# Side-chain preferences of a nanobody against an antitoxin Panacea domain

The surface covered by the nanobody (VHH) was a largely helical face of an antitoxin SocA-like Panacea domain-containing protein, where nonpolar side chains lay among acidic ones near the end of the chain. All effects reported here came from computation on modelled structures, and none was measured by experiment.

Target sequence: MNDKLKAVIKYIIDIKQVKDVTPKKLQKLLYYVQSWHLALTAESDEDDEIMSSLMFPVDFEAWVHGPVIPEVYTHFKDYRGTSIDCSGFEIDYKNFLNEDEISSIDEVIEVYGNFDGNQLETLSHNEQPWQEARLGLEPLESSHNIISTKTIFHFYGERLV

Starting binder: QVQLQESGGGLVQAGGSLRLSCAKSGRGAGIQGMGWFRQAPGKEREFVAAIRRRGGETNYADSVKGRFTILRDKGMNTAYLQMNSLEPEDTAVYYCAALDYSLRRGGLYEFWGQGTQVTVSS

The two are predicted to dock like this:
Amino acid sequence: MNDKLKAVIKYIIDIKQVKDVTPKKLQKLLYYVQSWHLALTAESDEDDEIMSSLMFPVDFEAWVHGPVIPEVYTHFKDYRGTSIDCSGFEIDYKNFLNEDEISSIDEVIEVYGNFDGNQLETLSHNEQPWQEARLGLEPLESSHNIISTKTIFHFYGERLV
Amino acid sequence: QVQLQESGGGLVQAGGSLRLSCAKSGRGAGIQGMGWFRQAPGKEREFVAAIRRRGGETNYADSVKGRFTILRDKGMNTAYLQMNSLEPEDTAVYYCAALDYSLRRGGLYEFWGQGTQVTVSS
């Protein structure tokens, strides 16, 4: 797990002290952090612009229960439905997150931080990026399909009115 | 906090040109655009020009179309107002403003510079 992603996770859990962060809730919060930061900062959907605007350089897959980073799933899966901790993350988040990134995380937590993982799953299921990656799949069919960052850019960016 | 500082104002004869700059500092992830406004003595502040972060779309007041051009750098750290064919009626204090977007509140021009004087003599 890269240090940038560890820094975001540590900031959410230790600094913002978001309550009841289960593995499912963490995945959805990470999805909304990445998605809204991309929408707020990218100026076009050109590949180089999108890549330079990501808070962390990992793909989300369209799993049955919403967007997931597989590496994050593997790391925290043993917590199951309990709240995770990041005591093993020996990093200072200030070395990896700039003020703009922190501002994006704060905005997302303000809106999404009080939802539980099931509520966040429901939100993501009603949004184009996850739905598009699931086209042609049965509702409970497993998938590793990548959620498009271009679709993320356009879907959330259109809400910046 | 976002801070805006204008520069480039001054005295110019009618028909002349000036270029205003607005430098943004501080965190700005929510900044979705920058604009120029002006206020002549005894008048209300009025819109002049704006440029959006996404796609770089521009908008101009009718009174300046064809004469003024708004530009920006990548990252929206600096906006410029190129003012050509200046008229005495363009005399005003010019303010830079940043359009800030909050996920809860939407977009507002919440951040303003202190202004720079432009005086066009006949």

Numbering ran sequentially along each chain, without an antibody numbering scheme. At the outset, CDR1 lay against target Glu99, Asp100 and Leu40, CDR2 against Glu43 and Phe153, and CDR3 against Trp36, Leu160 and the helix bearing Glu107. Each trial mutated the binder and compared the result with the parent sequence, the best design up to that point.

## Trial 1. Arg53Lys

Arg53Lys, in CDR2, was computed to be favorable and entered the parent sequence. Arginine had formed a salt bridge with target Glu43, packed against Thr41 and hydrogen-bonded to its backbone. Lysine kept only packing with Glu43 and bonded to the Leu40 backbone instead, while binder Arg54 exchanged a hydrogen bond to target Ala39 for one to His154. The salt bridge thus appeared dispensable.

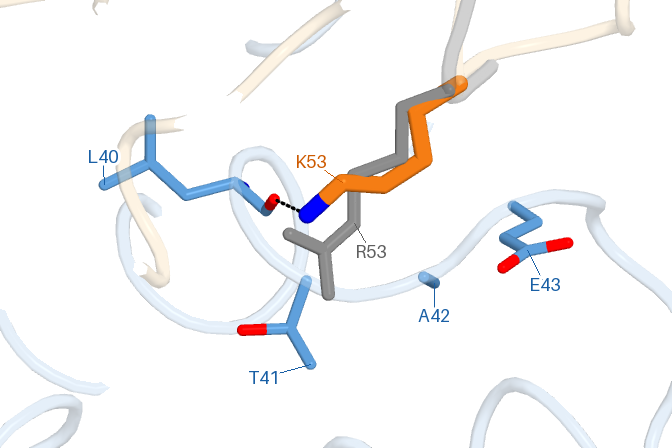
Arg53Lys beside target Leu40, Thr41 and Glu43, with the old side chain in gray, the new one in orange and target residues in blue. The close-ups each come from a single predicted structure, whose polar contacts are dashed; the text goes by what most predictions agree on, which may be fewer bonds.

## Trial 2. Gln32Leu/Leu103Ile

The pair Gln32Leu/Leu103Ile was computed to be neutral and was not retained. In CDR1, leucine could not reproduce the glutamine's hydrogen bond to the target Leu40 backbone and rested on Leu160, although binder Gly30 gained a backbone bond to Leu40. In CDR3, isoleucine preserved the leucine's contacts with target Trp36, Glu107, Val108 and Val111, consistent with their similar size and nonpolar character.

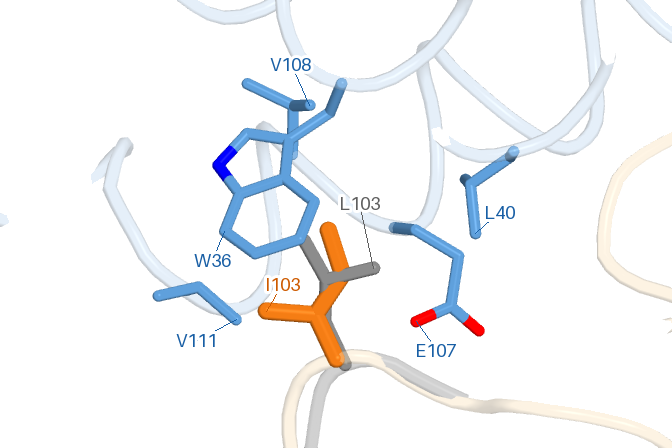
Leu103Ile among target Trp36, Leu40, Glu107, Val108 and Val111.

## Trial 3. Gly28Tyr/Arg54Ser

Gly28Tyr/Arg54Ser was computed to be strongly unfavorable, and no reliable binding mode emerged. In the parent sequence, the Gly28 backbone bonded to target Asp100, while Arg54 lay against Phe153 and Gly157 and hydrogen-bonded to Phe153 and His154. Serine was probably too short to do the same, but the bulky tyrosine may also have contributed.

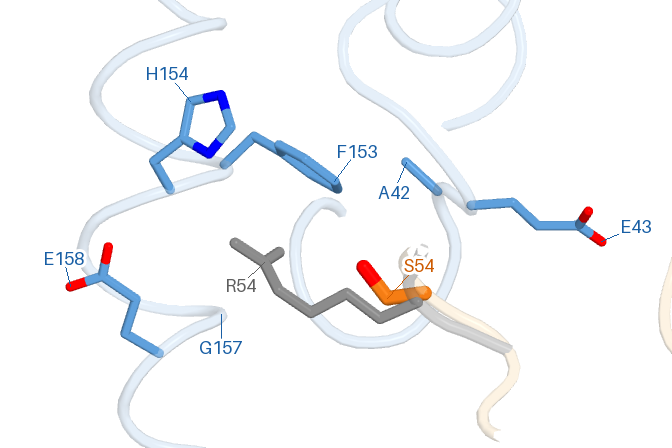
Arg54Ser superimposed on the parent pose, near target Phe153, His154 and Gly157.

## Trial 4. Tyr101Ile

On its own, Tyr101Ile was computed to be strongly unfavorable, leaving the binder's placement uncertain. This CDR3 tyrosine had packed against target Leu160 and Val161 and hydrogen-bonded to the Arg159 backbone. Isoleucine has neither its ring nor its hydroxyl, suggesting that hydrophobicity alone was insufficient here.

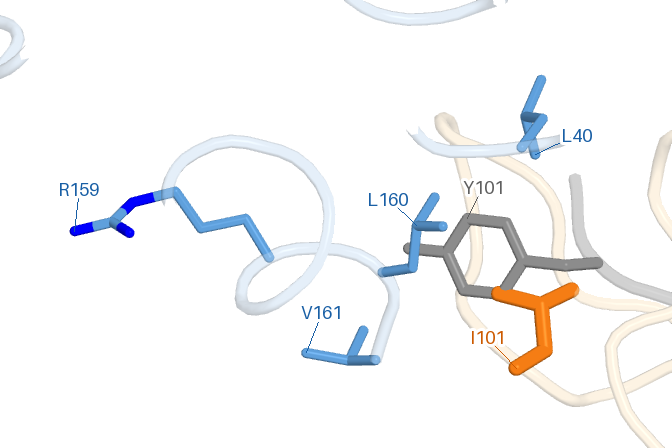
Tyr101Ile beside target Leu40, Arg159, Leu160 and Val161.

## Trial 5. Arg52Asn/Leu103Glu

Combining Arg52Asn with Leu103Glu was computed to be highly unfavorable, and the complex could not be modelled with confidence. Arg52 in CDR2 had reached the target Leu160 backbone, which a shorter asparagine might miss. Glutamate at binder position 103 would bring a negative charge to a nonpolar patch adjoining target Glu107. Either change could have been responsible.

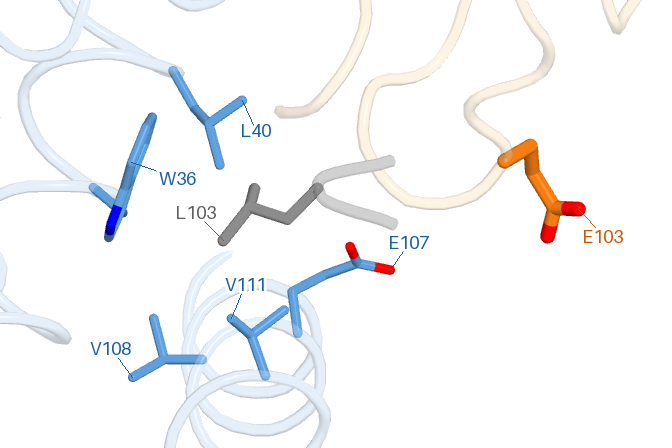
Leu103Glu superimposed on the parent pose, among target Trp36, Glu107, Val108 and Val111.

## Trial 6. Gly28Asn/Lys53Ala

Gly28Asn/Lys53Ala was computed to be favorable, and both mutations were carried forward. Asn28 retained the backbone bond to target Asp100, and Ala53 still touched Glu43 while giving up the lysine's bond to Leu40. Target Leu40 instead gained a backbone bond with binder Gly30 and packing from Leu103, and binder Arg54 switched back from His154 to Ala39. The loops may have settled more comfortably, although neither mutation could be credited separately.

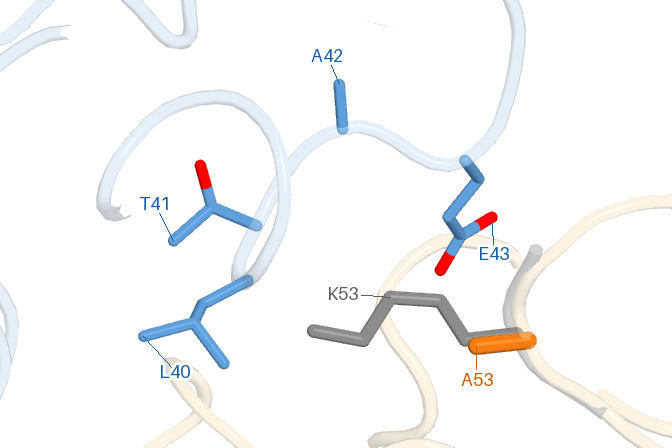
Lys53Ala beside target Leu40, Thr41, Ala42 and Glu43.

## Trial 7. Gly107Leu

The CDR3 mutation Gly107Leu was computed to be favorable and joined the parent sequence. Glycine had made no stable contact, whereas leucine packed against target Val161, a plausible source of the gain. Binder Arg54 added packing on target Glu43 and Leu160, and Arg27 a backbone bond to Glu99, while Gly55 and Gly75 lost their bonds to Glu43.

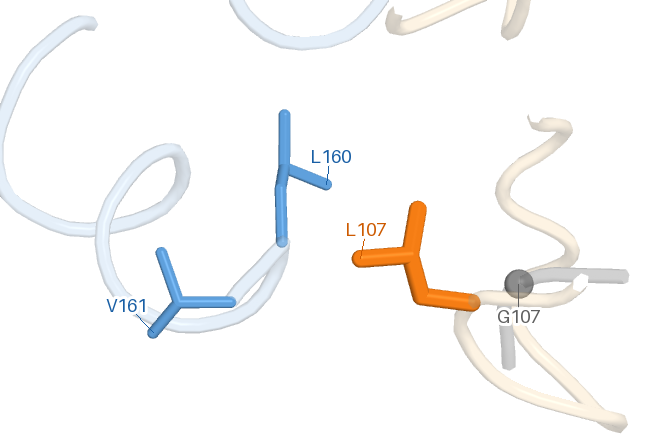
Gly107Leu next to target Leu160 and Val161.

## Trial 8. Leu103Trp

Leu103Trp was computed to be unfavorable and was discarded. Leucine had fitted among target Trp36, Leu40, Glu107, Val108 and Val111. Tryptophan kept the backbone bond to Glu107 but packed only against Val111, and binder Tyr101 lost contact with Leu40. The indole ring was probably too large for the site.

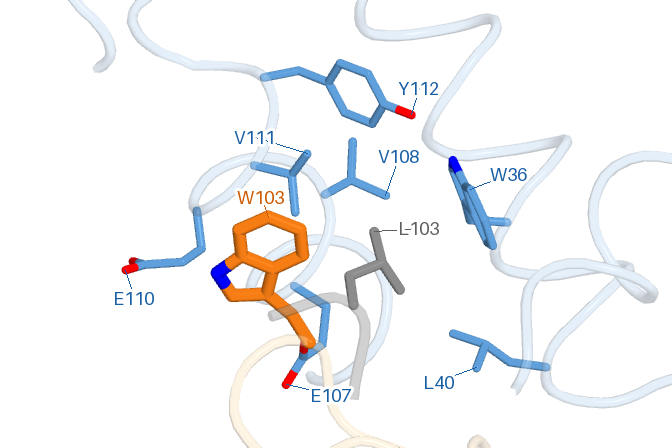
Leu103Trp among target Trp36, Leu40, Glu107, Val108 and Val111.

## Trial 9. Asn28Arg

An unfavorable effect was computed for Asn28Arg, so asparagine stayed. Arginine kept the backbone bond to target Asp100 and formed a salt bridge with Glu107, while binder Arg27 gained one with Asp100. However, the backbone bonds from binder Gln1, Ala29 and Gly30 to target Glu99, Asp100 and Leu40, respectively, disappeared. The added charge pairing apparently did not compensate for them.

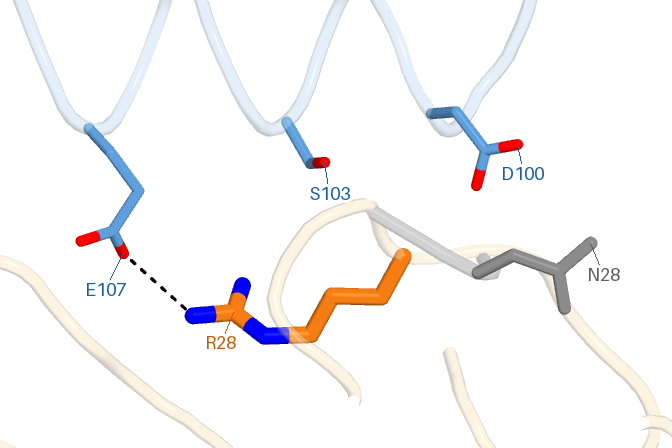
Asn28Arg near target Asp100, Ser103 and Glu107, with the parent binder superimposed on the variant's pose.

## Trial 10. Gly30Ala/Arg54Trp

Gly30Ala/Arg54Trp was computed to be severely unfavorable and yielded no trustworthy pose. Gly30 had bonded backbone to backbone with target Leu40, where even a methyl group might intrude. Arg54 had bonded to the Ala39 and Phe153 backbones, an arrangement that a rigid tryptophan was unlikely to reproduce. The two effects could not be separated.

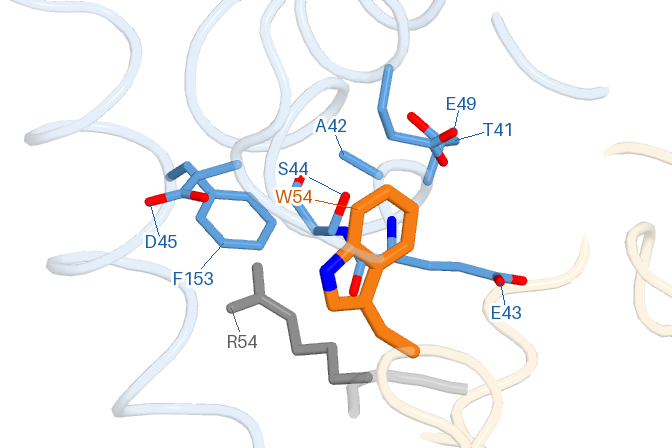
Arg54Trp superimposed on the parent pose, near target Thr41, Glu43, Glu49 and Phe153.

## Trial 11. Arg104His

Arg104His, in CDR3, was computed to be essentially neutral, and the parent sequence was kept. Arginine had packed against target Glu110 and formed a salt bridge with it, whereas histidine only grazed Glu107. That ion pair evidently contributed little, perhaps because water competed for both charges.

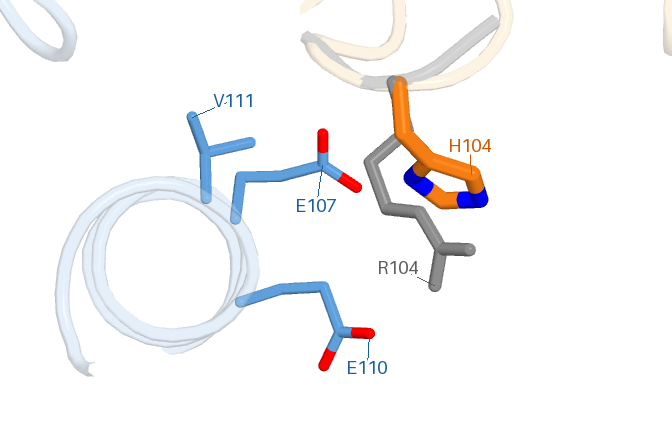
Arg104His near target Glu107, Glu110 and Val111.

## Trial 12. Tyr101Met

Tyr101Met was computed to be strongly unfavorable and was rejected. Methionine still touched target Leu40 and Leu160, but lost the tyrosine's packing on Trp36 and Arg159 and its bond to the Arg159 backbone. Together with the isoleucine result, this suggested a need for the ring, the hydroxyl or both.

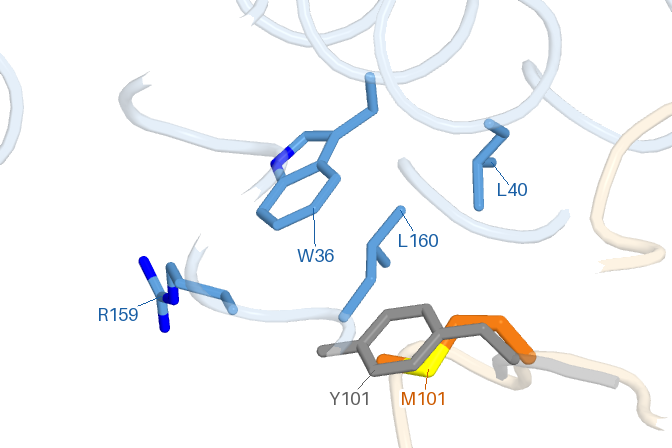
Tyr101Met among target Trp36, Leu40, Arg159 and Leu160.

## Trial 13. Ala29His/Leu103Tyr

For Ala29His/Leu103Tyr, the effect was computed to be strongly unfavorable. His29 extended the alanine's contact with target Asp100 to Leu40, Ser103 and Ser104, but binder Gln1 and Arg27 let go of Glu99. Tyr103 packed only against Val111 and lost the backbone bond to Glu107. Crowding at either position could have explained the result.

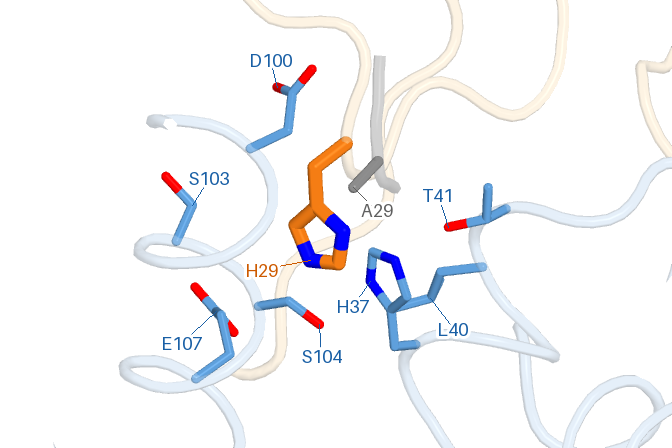
Ala29His beside target Leu40, Asp100, Ser103 and Ser104.

## Trial 14. Gln32Arg/Leu107Ser

Gln32Arg/Leu107Ser was computed to be unfavorable and was set aside. Arg32 stayed against target Leu160 but lacked the glutamine's bond to the Leu40 backbone. Ser107 replaced nonpolar packing on target Val161 with hydrogen bonds to its backbone. These polar contacts apparently did not offset the combined losses.

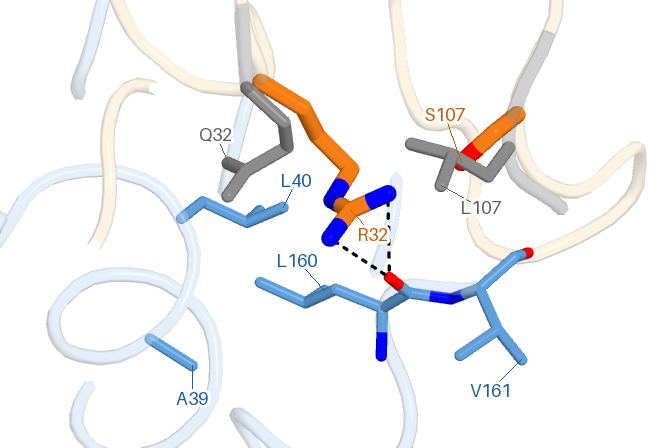
Gln32Arg/Leu107Ser near target Ala39, Leu40, Leu160 and Val161.

## Trial 15. Gly26Val

Gly26Val, in CDR1, was computed to be strongly unfavorable and was not adopted. Glycine had only brushed target Glu99, and valine made no lasting contact, so direct contacts explained little. Binder Gln1 and Arg27 lost their backbone bonds to Glu99, suggesting that the branched residue disturbed a loop conformation available to glycine.

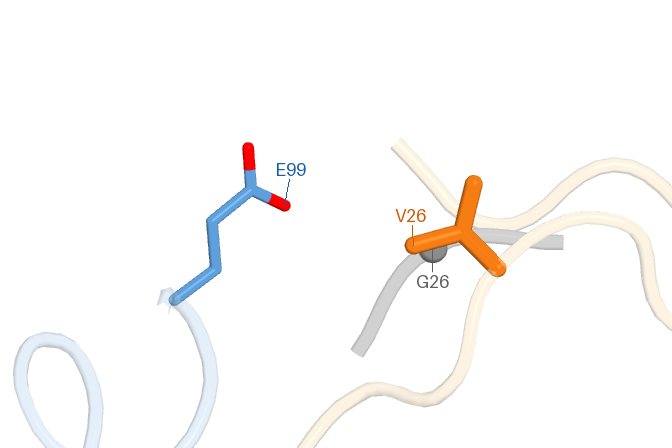
Gly26Val near target Glu99.

## The resulting design and the target's preferences

The best design, from trial 7, differed from the start by Gly28Asn/Arg53Ala/Gly107Leu. It was computed to be far more favorable than the starting binder, and its interface was predicted with confidence.

Final binder: QVQLQESGGGLVQAGGSLRLSCAKSGRNAGIQGMGWFRQAPGKEREFVAAIRARGGETNYADSVKGRFTILRDKGMNTAYLQMNSLEPEDTAVYYCAALDYSLRRGLLYEFWGQGTQVTVSS

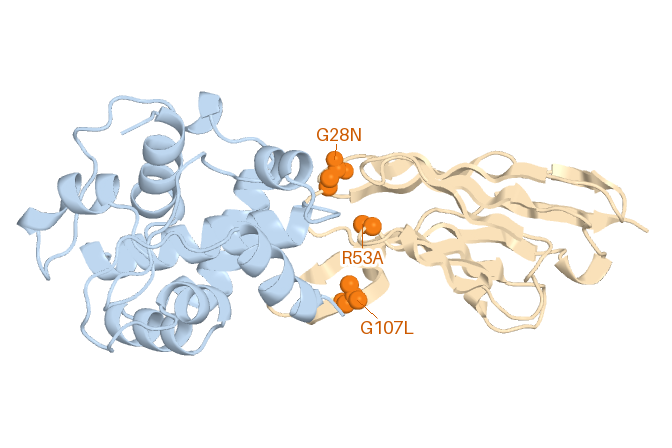
The final complex, with the target in pale blue, the binder in pale orange and the side chains that differ from the start as orange spheres.

The predictions favored a CDR3 with tyrosine at position 101, against target Trp36, Leu40, Arg159 and Leu160, a medium aliphatic residue at 103, against Val108 and Val111, and leucine at 107, against Val161. In CDR1 they favored glycine at 26 and preserved backbone bonds to target Glu99, Asp100 and Leu40. In CDR2, alanine sufficed at 53, while Arg54 appeared worth keeping for its reach to target Ala39 and Phe153, although it was only ever replaced alongside another mutation.

The predictions argued against non-aromatic substitutes for Tyr101, large rings at 103 and, more tentatively, added bulk at 29 and 30. Despite the acidic target surface, salt bridges from binder positions 53 and 104 appeared expendable, and arginine at 28 was unfavorable. Close nonpolar fit and backbone hydrogen bonding seemed to count for more than added charge.